Editing a nanobody against FhuR

The target is FhuR from Hyphomicrobiales: MHDLYGEGLLNALFAGLFDIGRPDGQRRRAPLSRRKLRLVTDYIDAHCLGKIRLADLAGLTGLSETATSHAFKAATGVPPHRWQMQARVRKIQAMMAHEQASLGDIAEATGFFDQAHLTRVFKSIVGLTPGAWMAAHRRQ

The starting nanobody, numbered sequentially along its chain: EVQLVESGGGLVQAGESLRLSCAASGSIEEFNLVGWYRQPPGKQREGVAAIVLGDELEYAESVKGRFAISKANAKNTVYLQMNSLRPEDTAVYYCKVARGGDYYWGQGTQVTVSS

In silico complex, binder last:
């Protein structure tokens, strides 16, 4: 992992240009080291289907809960709960590519309320409905 | 393992209200989905309302503005307030909790709405 999750870094640069990321306190906004960031993202990815407590992430970073959330958002461009939802969408994509389960079954297995809920979240993150995404990838 | 017991169902006339309760045998704070599903006569079970990841609320379109889900973590209880009931709301209502891929269902409570 040689970059700092490029999309997040680019967002931080543009935020600085528009004074969105203006510094306030050094300790509260200290960047995560590359190693600590990887520890947190790996943890979220591994536990994305369950409840993740901010206290658990703070344990990995050695920061307070608030500082962890702010530092994570500064490093990745999204808060930890958004990262978790993105990780769940990646699991949905893998299940659709390698399994014959219905979208309703996939929603149940990945902790969504129903297929409609899964579709809304999937589209918000991927830009396509699950069906459209599958159609584009199945033609390969 | 968690046991769920629904209560509050019954027979009501259209336009009336009911409040369903779901008592859990253990903590509900650990679940990333707590919610209500229903099975209308002769149809498949469908989602009604849930509190999902991030304490966000999800509702079926058919119940938005009429039903309200809530929970009391200290009482390990999930509630469904059902207002302005319609005959098409007639179903067996089930409580569900989920943690990751593990699911627990209640036995259901019958709600019958007459015209």
């Amino acid at each position: 992992m040689h970059d700092l999750y490029g999309e997040g870094l680019l967002n931080a640069l543009f935020a600085g240009l528009f004074d969105i990321g203006r510094p306030d306190g050094q300790r509260r906004r200290a960047p995560l080291s590359r190693r600590k960031l990887r520890l947190v993202t790996d943890y979220i990815d591994a536990h994305c289907l369950g409840k993740i407590r901010l206290a658990d992430l703070a344990g990995l970073t050695g920061l307070s809960e608030t500082a962890t959330s702010h530092a994570f958002k500064a490093a990745t461009g999204v808060p930890p709960h958004r990262w978790q939802m993105q990780a769940r969408v990646r699991k949905i994509q893998a299940m659709m590519a390698h399994e014959q389960a219905s979208l309703g079954d996939i929603a149940e297995a990945t902790g969504f309320f129903d297929q409609a809920h899964l579709t809304r979240v999937f589209k918000s993150i991927v830009g396509l409905t699950p069906g459209a995404w599958m159609a584009a990838h199945r033609r390969q | 393992e968690v046991q769920l017991v629904e209560s509050g169902g019954g027979l009501v006339q259209a336009g009336e209200s009911l409040r369903l309760s779901c008592a859990a045998s253990g903590s509900i704070e650990e679940f990333n989905l707590v919610g209500w599903y229903r099975q209308p006569p002769g149809k498949q079970r469908e989602g009604v309302a849930a509190i999902v990841l991030g304490d966000e609320l999800e509702y079926a379109e058919s119940v938005k503005g009429r039903f309200a889900i809530s929970k009391a973590n200290a009482k390990n209880t999930v509630y469904l307030q059902m207002n302005s009931l319609r005959p098409e709301d007639t179903a067996v209502y089930y409580c569900k909790v989920a943690r990751g891929g593990d699911y627990y269902w209640g036995q259901g409570t019958q709600v019958t709405v007459s015209s």

All structures and binding changes here are computed predictions, and none has been confirmed by measurement.

The first mutant combines L33→S and L53→N. Binder L33, in CDR1, grazes target G111, F112 and F113, while L53, in CDR2, rests against target Q84, M85 and R88. Here's the takeaway: predicted binding deteriorates sharply. No reliable bound arrangement emerges. Swapping both leucines for small polar residues probably removes useful greasy surface, though either edit could be responsible. The starting design remains the incumbent, the best so far.

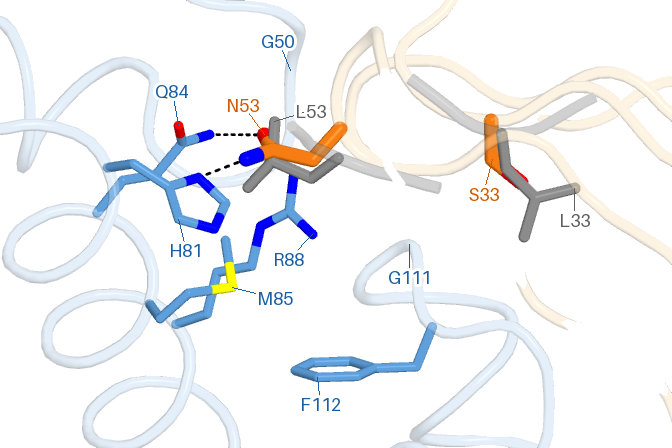
L53→N and L33→S near target Q84, M85, R88 and F112, with old side chains gray, new ones orange and target residues blue. Each close-up shows one of several predicted models, with close polar atoms joined by dashes; the discussion ignores those that don't recur across predictions.

Next come L33→Y and A50→R. Besides the lightly engaged L33, this changes a CDR2 alanine that sits against target F113. After these edits, the binder is predicted to bind far more loosely, and the model cannot place it with confidence. A long, charged arginine may not fit where a methyl group meets an aromatic ring, but the tyrosine is not tested separately.

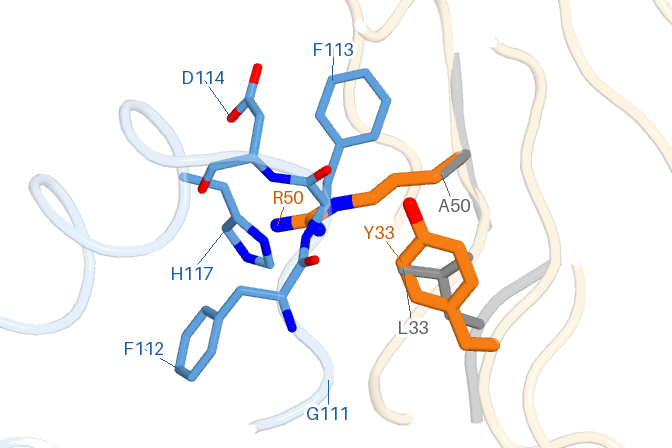
A50→R and L33→Y laid onto the incumbent's pose, near target F112, F113 and H117.

L33→F and L53→I revisit the leucines facing target G111–F113 and Q84, M85 and R88. For this variant, the interface is predicted to bind worse. F33 leans on target F113, I53 keeps the leucine's partners, and binder Y103 gains a hydrogen bond to the target G111 backbone. These contacts don't explain the decline, and both edits are dropped.

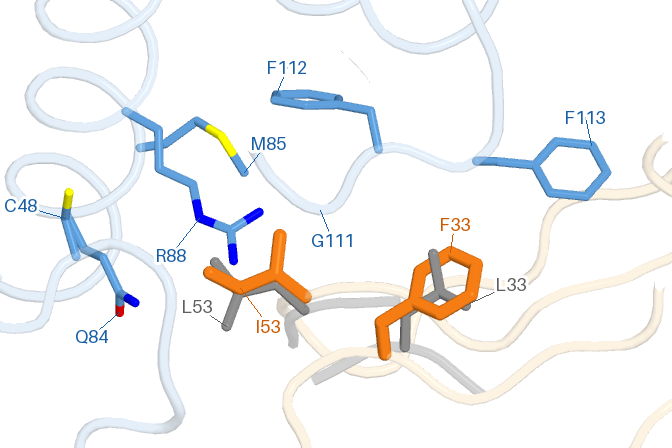
L53→I and L33→F beside target Q84, M85, R88 and F113.

The next mutant pairs Y59→T with Y103→N. Binder Y59, in CDR2, just brushes target F113, and Y103, in CDR3, lies against target E108. The takeaway: predicted binding improves. T59 makes no lasting contact, while N103 still meets E108. A compact amide may suit this acidic neighbor better than a bulky ring, although the credit can't be divided. Both edits enter the incumbent.

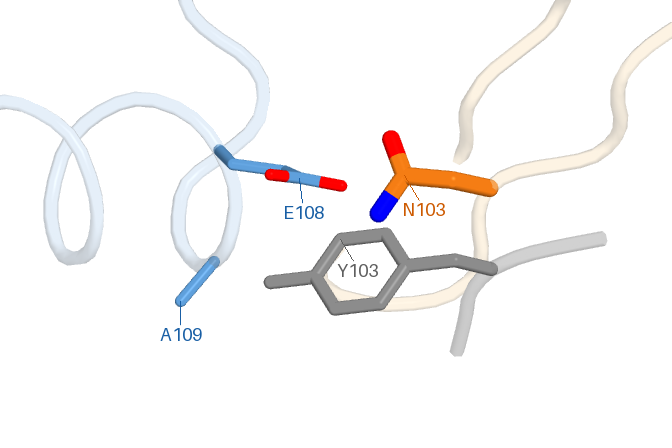
Y103→N beside target E108 and A109.

A50→V and V52→H alter the CDR2 residues touching target F113 and H117, respectively. After this pair, the binder is expected to bind much more loosely, with no dependable docked structure. Both replacements are larger, so crowding against the two target rings is a plausible cause.

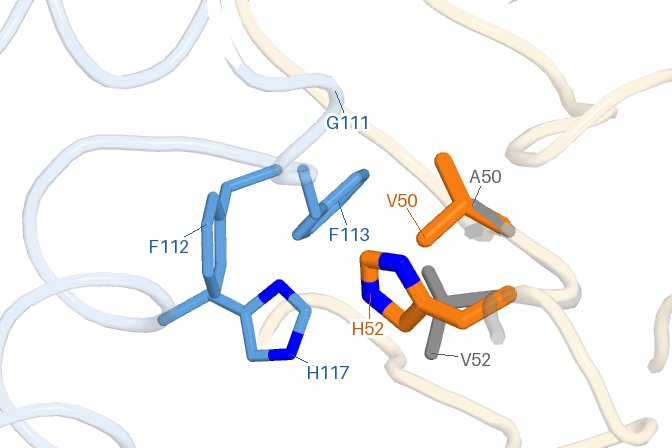
V52→H and A50→V laid onto the incumbent's pose, near target F113 and H117.

Now L33→E comes with V52→A. In the incumbent, L33 sits against target F112 and F113, and V52 against target H117. For this variant, the modelled interface binds far worse, and its placement is uncertain. Putting a charge beside two phenylalanines could be costly, and so could trimming the valine that covers H117.

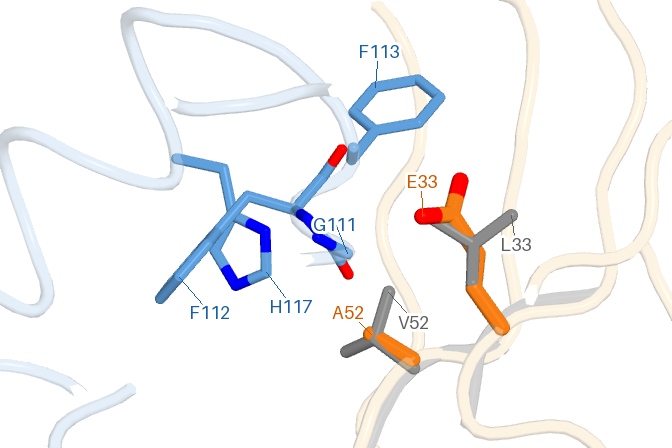
L33→E and V52→A laid onto the incumbent's pose, near target F112, F113 and H117.

E58→R reverses the charge of a CDR2 residue that touches target F113 and H117 and forms a salt bridge with target R120. Here's the takeaway for this edit: predicted binding deteriorates. The arginine still reaches both rings, but now holds a positive charge near R120. Attraction has become repulsion, which probably explains the loss. E58 stays.

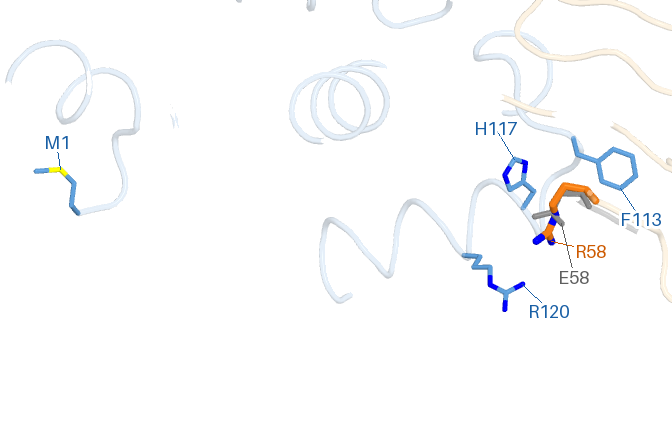
E58→R among target F113, H117 and R120.

The following mutant carries L33→Y and G101→L. Binder L33 rests on target F112 and F113, and G101, in CDR3, hardly reaches target A109. After these edits, the binder is predicted to bind more tightly. Y33 settles over target G111, and L101 makes a hydrophobic contact with target L49.

The surroundings reorganize too. Framework Y37 gives up its contact and backbone hydrogen bond with target F113 and moves against target E108. Binder R45 forms a salt bridge with E108, and binder K96 hydrogen-bonds to its backbone, while binder G100 loses its backbone bond to L49. The gain may come from the leucine pairing, the new hold on E108, or both. Tyrosine is evidently tolerated at 33 here, which casts suspicion on A50→R in the earlier pairing. This mutant becomes the incumbent.

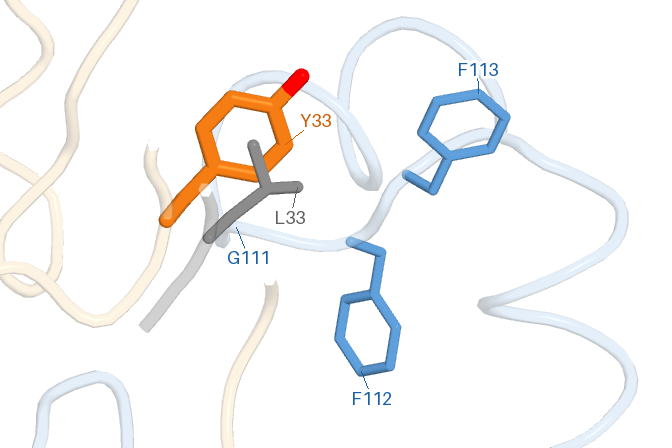
L33→Y beside target G111, F112 and F113.

N32→S shortens a CDR1 residue that hydrogen-bonds to the target L49 backbone and touches target G50. For this variant, the interface is expected to bind worse. The binder shifts, and S32 bonds to the backbone of target E108 and A109 instead. Binder Y33 leaves G111 for E108 and F113, and binder E29 loses a backbone hydrogen bond to target K51. Asparagine's extra reach seems to help hold the loop in place, so it stays.

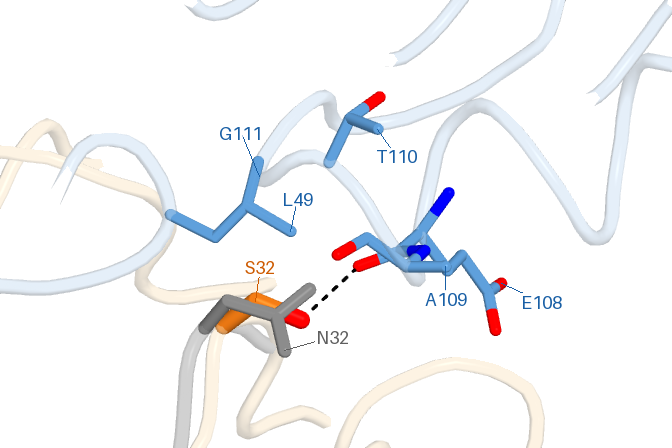
N32→S near target L49, E108 and A109, with the old binder laid onto the new pose.

T59→Q and L101→N change a threonine that skims target F113 and the leucine resting on target L49. The takeaway: predicted binding deteriorates severely. The model finds no convincing complex. Asparagine is close to leucine in size but polar, so losing the hydrophobic pairing is a reasonable guess, though Q59 may contribute.

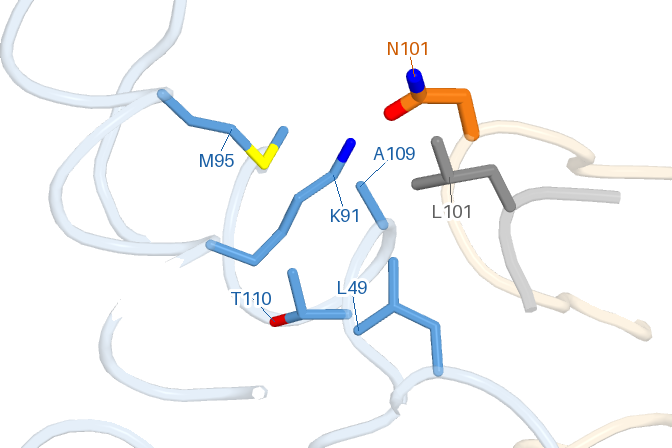
L101→N near target L49, M95 and A109.

Next are T59→W and N103→Q. Binder T59 lies at the fringe of target F113, and N103 by now hydrogen-bonds to the target A109 backbone. After these edits, the modelled binder holds on far more loosely. W59 still only grazes F113, while Q103 bonds to target D105. The binder shifts, breaking its E29, N32 and Y33 contacts with target K51, G50 and G111, and the latter two binder residues find other partners. Either the longer amide or the bulky tryptophan could be pushing it out of register.

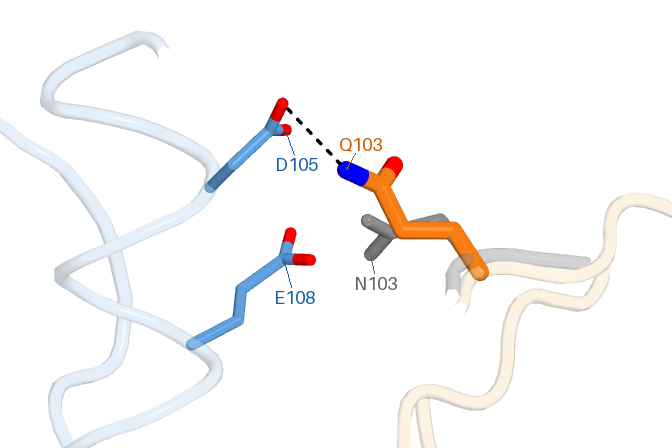
N103→Q near target D105 and E108, with the old binder laid onto the new pose.

G54→Y puts a side chain on a CDR2 glycine that has no consistent contact with the target. For this variant, the interface is predicted to bind better. The tyrosine lies against target H81 and M85 and hydrogen-bonds to target Q84 and the H81 backbone. A ring tipped with a hydroxyl appears well matched to this partly greasy, partly polar helix face. As the only edit, it earns the credit and joins the incumbent.

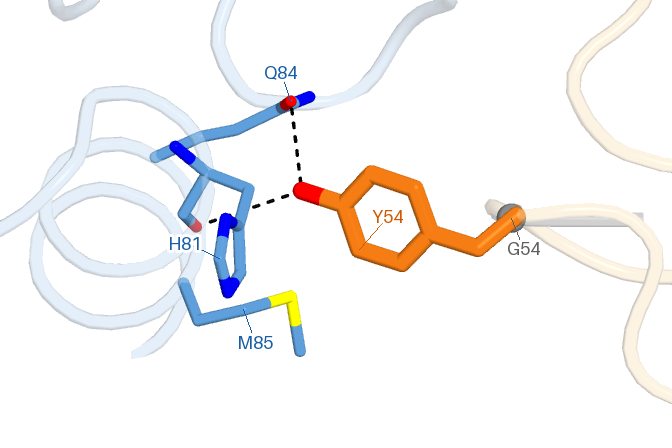
G54→Y against target H81, Q84 and M85.

V52→Q and N103→Y replace the valine on target H117 and the asparagine bonded to the target A109 backbone. Here's the takeaway for the pair: predicted binding deteriorates steeply, leaving no trustworthy bound structure. Glutamine brings length and polarity to a compact nonpolar contact, and restoring tyrosine at 103 undoes part of an earlier gain. Either might be to blame.

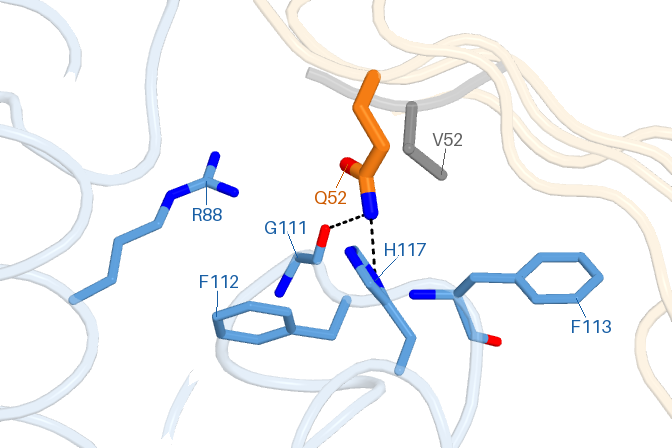
V52→Q near target F113 and H117.

G100→E changes a CDR3 glycine in faint contact with target L49, G50 and A109. After this edit, the binder is expected to bind about as before. The glutamate hydrogen-bonds to target H47 and touches L49, while binder L53 loses a contact with target K51. Gains and losses may simply cancel, and the incumbent keeps its glycine.

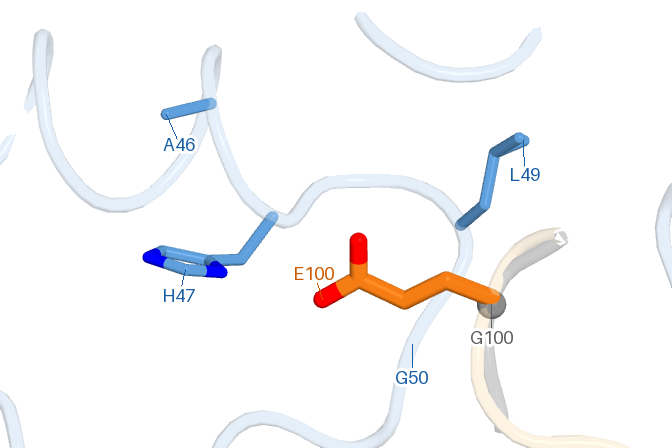
G100→E beside target H47, L49 and G50.

V52→F and T59→I enlarge the residue on target H117 and the one skimming target F113. For this variant, the modelled interface binds far worse, and no clear docking emerges. Phenylalanine may be too big for the space. Every replacement of V52, larger or smaller, has come with a large predicted loss, though always alongside another edit.

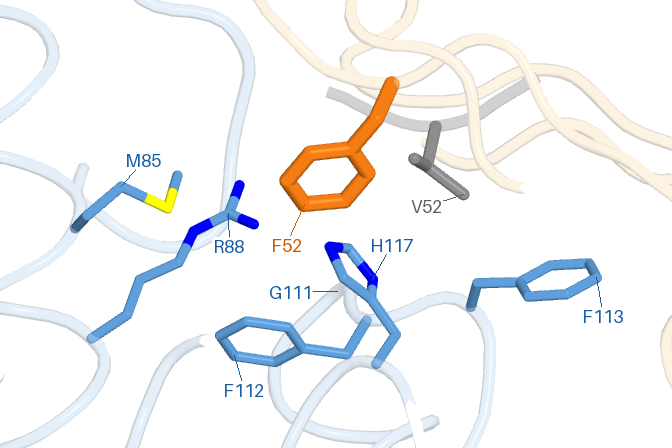
V52→F near target R88, F113 and H117.

A50→F and Y54→T alter the alanine against target F113 and the tyrosine spanning target H81, Q84 and M85. The takeaway: predicted binding deteriorates heavily. The binder's position is again unresolved. Threonine probably cannot cover the tyrosine's patch, but earlier designs docked with just glycine there, so crowding by F50 is the stronger suspect.

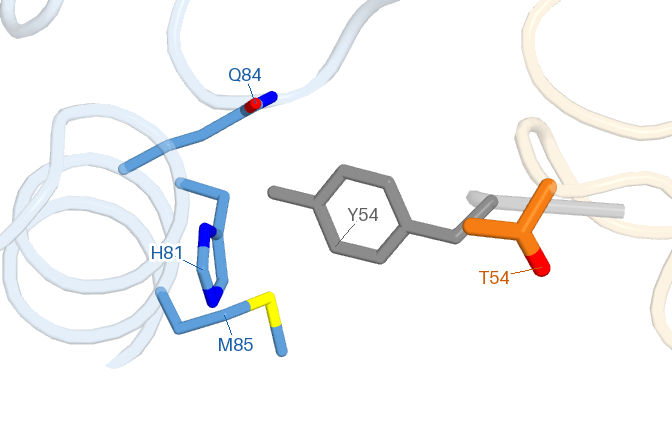
Y54→T laid onto the incumbent's pose, near target H81, Q84 and M85.

F31→D replaces a CDR1 phenylalanine that only brushes target K51. After this edit, the binder is predicted to bind much more loosely. D31 makes no persistent target contact, and binder Y54 slips off target H81. The direct contacts hardly explain so large a drop; perhaps the phenylalanine supports the binder's own loops. The edit is dropped.

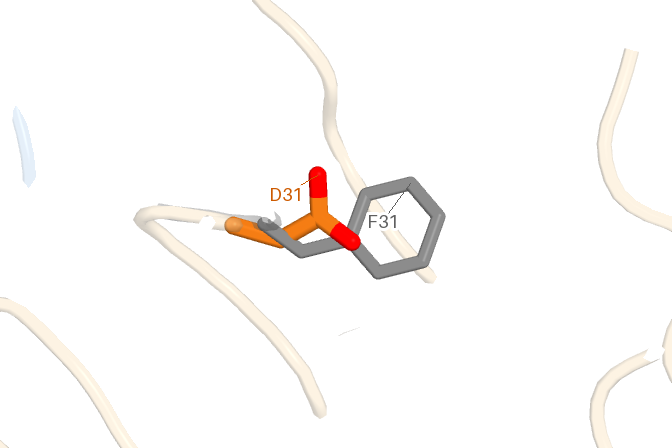
F31→D with the old binder laid onto the new pose and no target residue close enough to draw.

The best design overall carries L33→Y, G54→Y, Y59→T, G101→L and Y103→N. It is predicted to bind far better than the start, with a confidently modelled interface.

Its sequence is: EVQLVESGGGLVQAGESLRLSCAASGSIEEFNYVGWYRQPPGKQREGVAAIVLYDELETAESVKGRFAISKANAKNTVYLQMNSLRPEDTAVYYCKVARGLDNYWGQGTQVTVSS

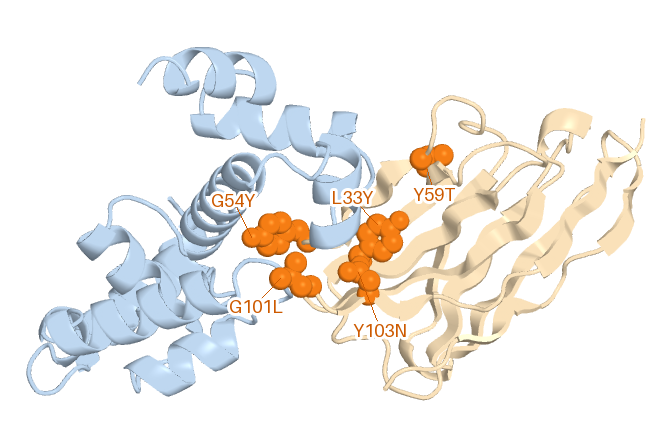
The final complex, with the target pale blue, the binder pale orange and side chains that differ from the start as orange spheres.

The predictions favor a binder that covers several neighboring patches of FhuR. The clearest evidence comes from single edits: tyrosine at binder position 54 for target H81, Q84 and M85, an acidic residue at 58 for target R120, asparagine at 32 for the target L49 backbone, and phenylalanine at 31 despite its slight contact.

Paired edits suggest the rest. Target F113 and H117 seem to want compact nonpolar partners, binder A50 and V52. Binder L53 suits the surface by target K51 and R88, Y33 lies over target G111, and L101 gives target L49 a hydrophobic neighbor. Binder N103 bonds to the target A109 backbone, while binder Y37, K96 and W105 surround target E108, although those residues were never edited.

The predictions argue against positive charge at 58, aspartate at 31 and serine at 32. More tentatively, they discourage bulk at 50, any departure from valine at 52 or threonine at 59, and polar replacements for the leucines at 53 and 101.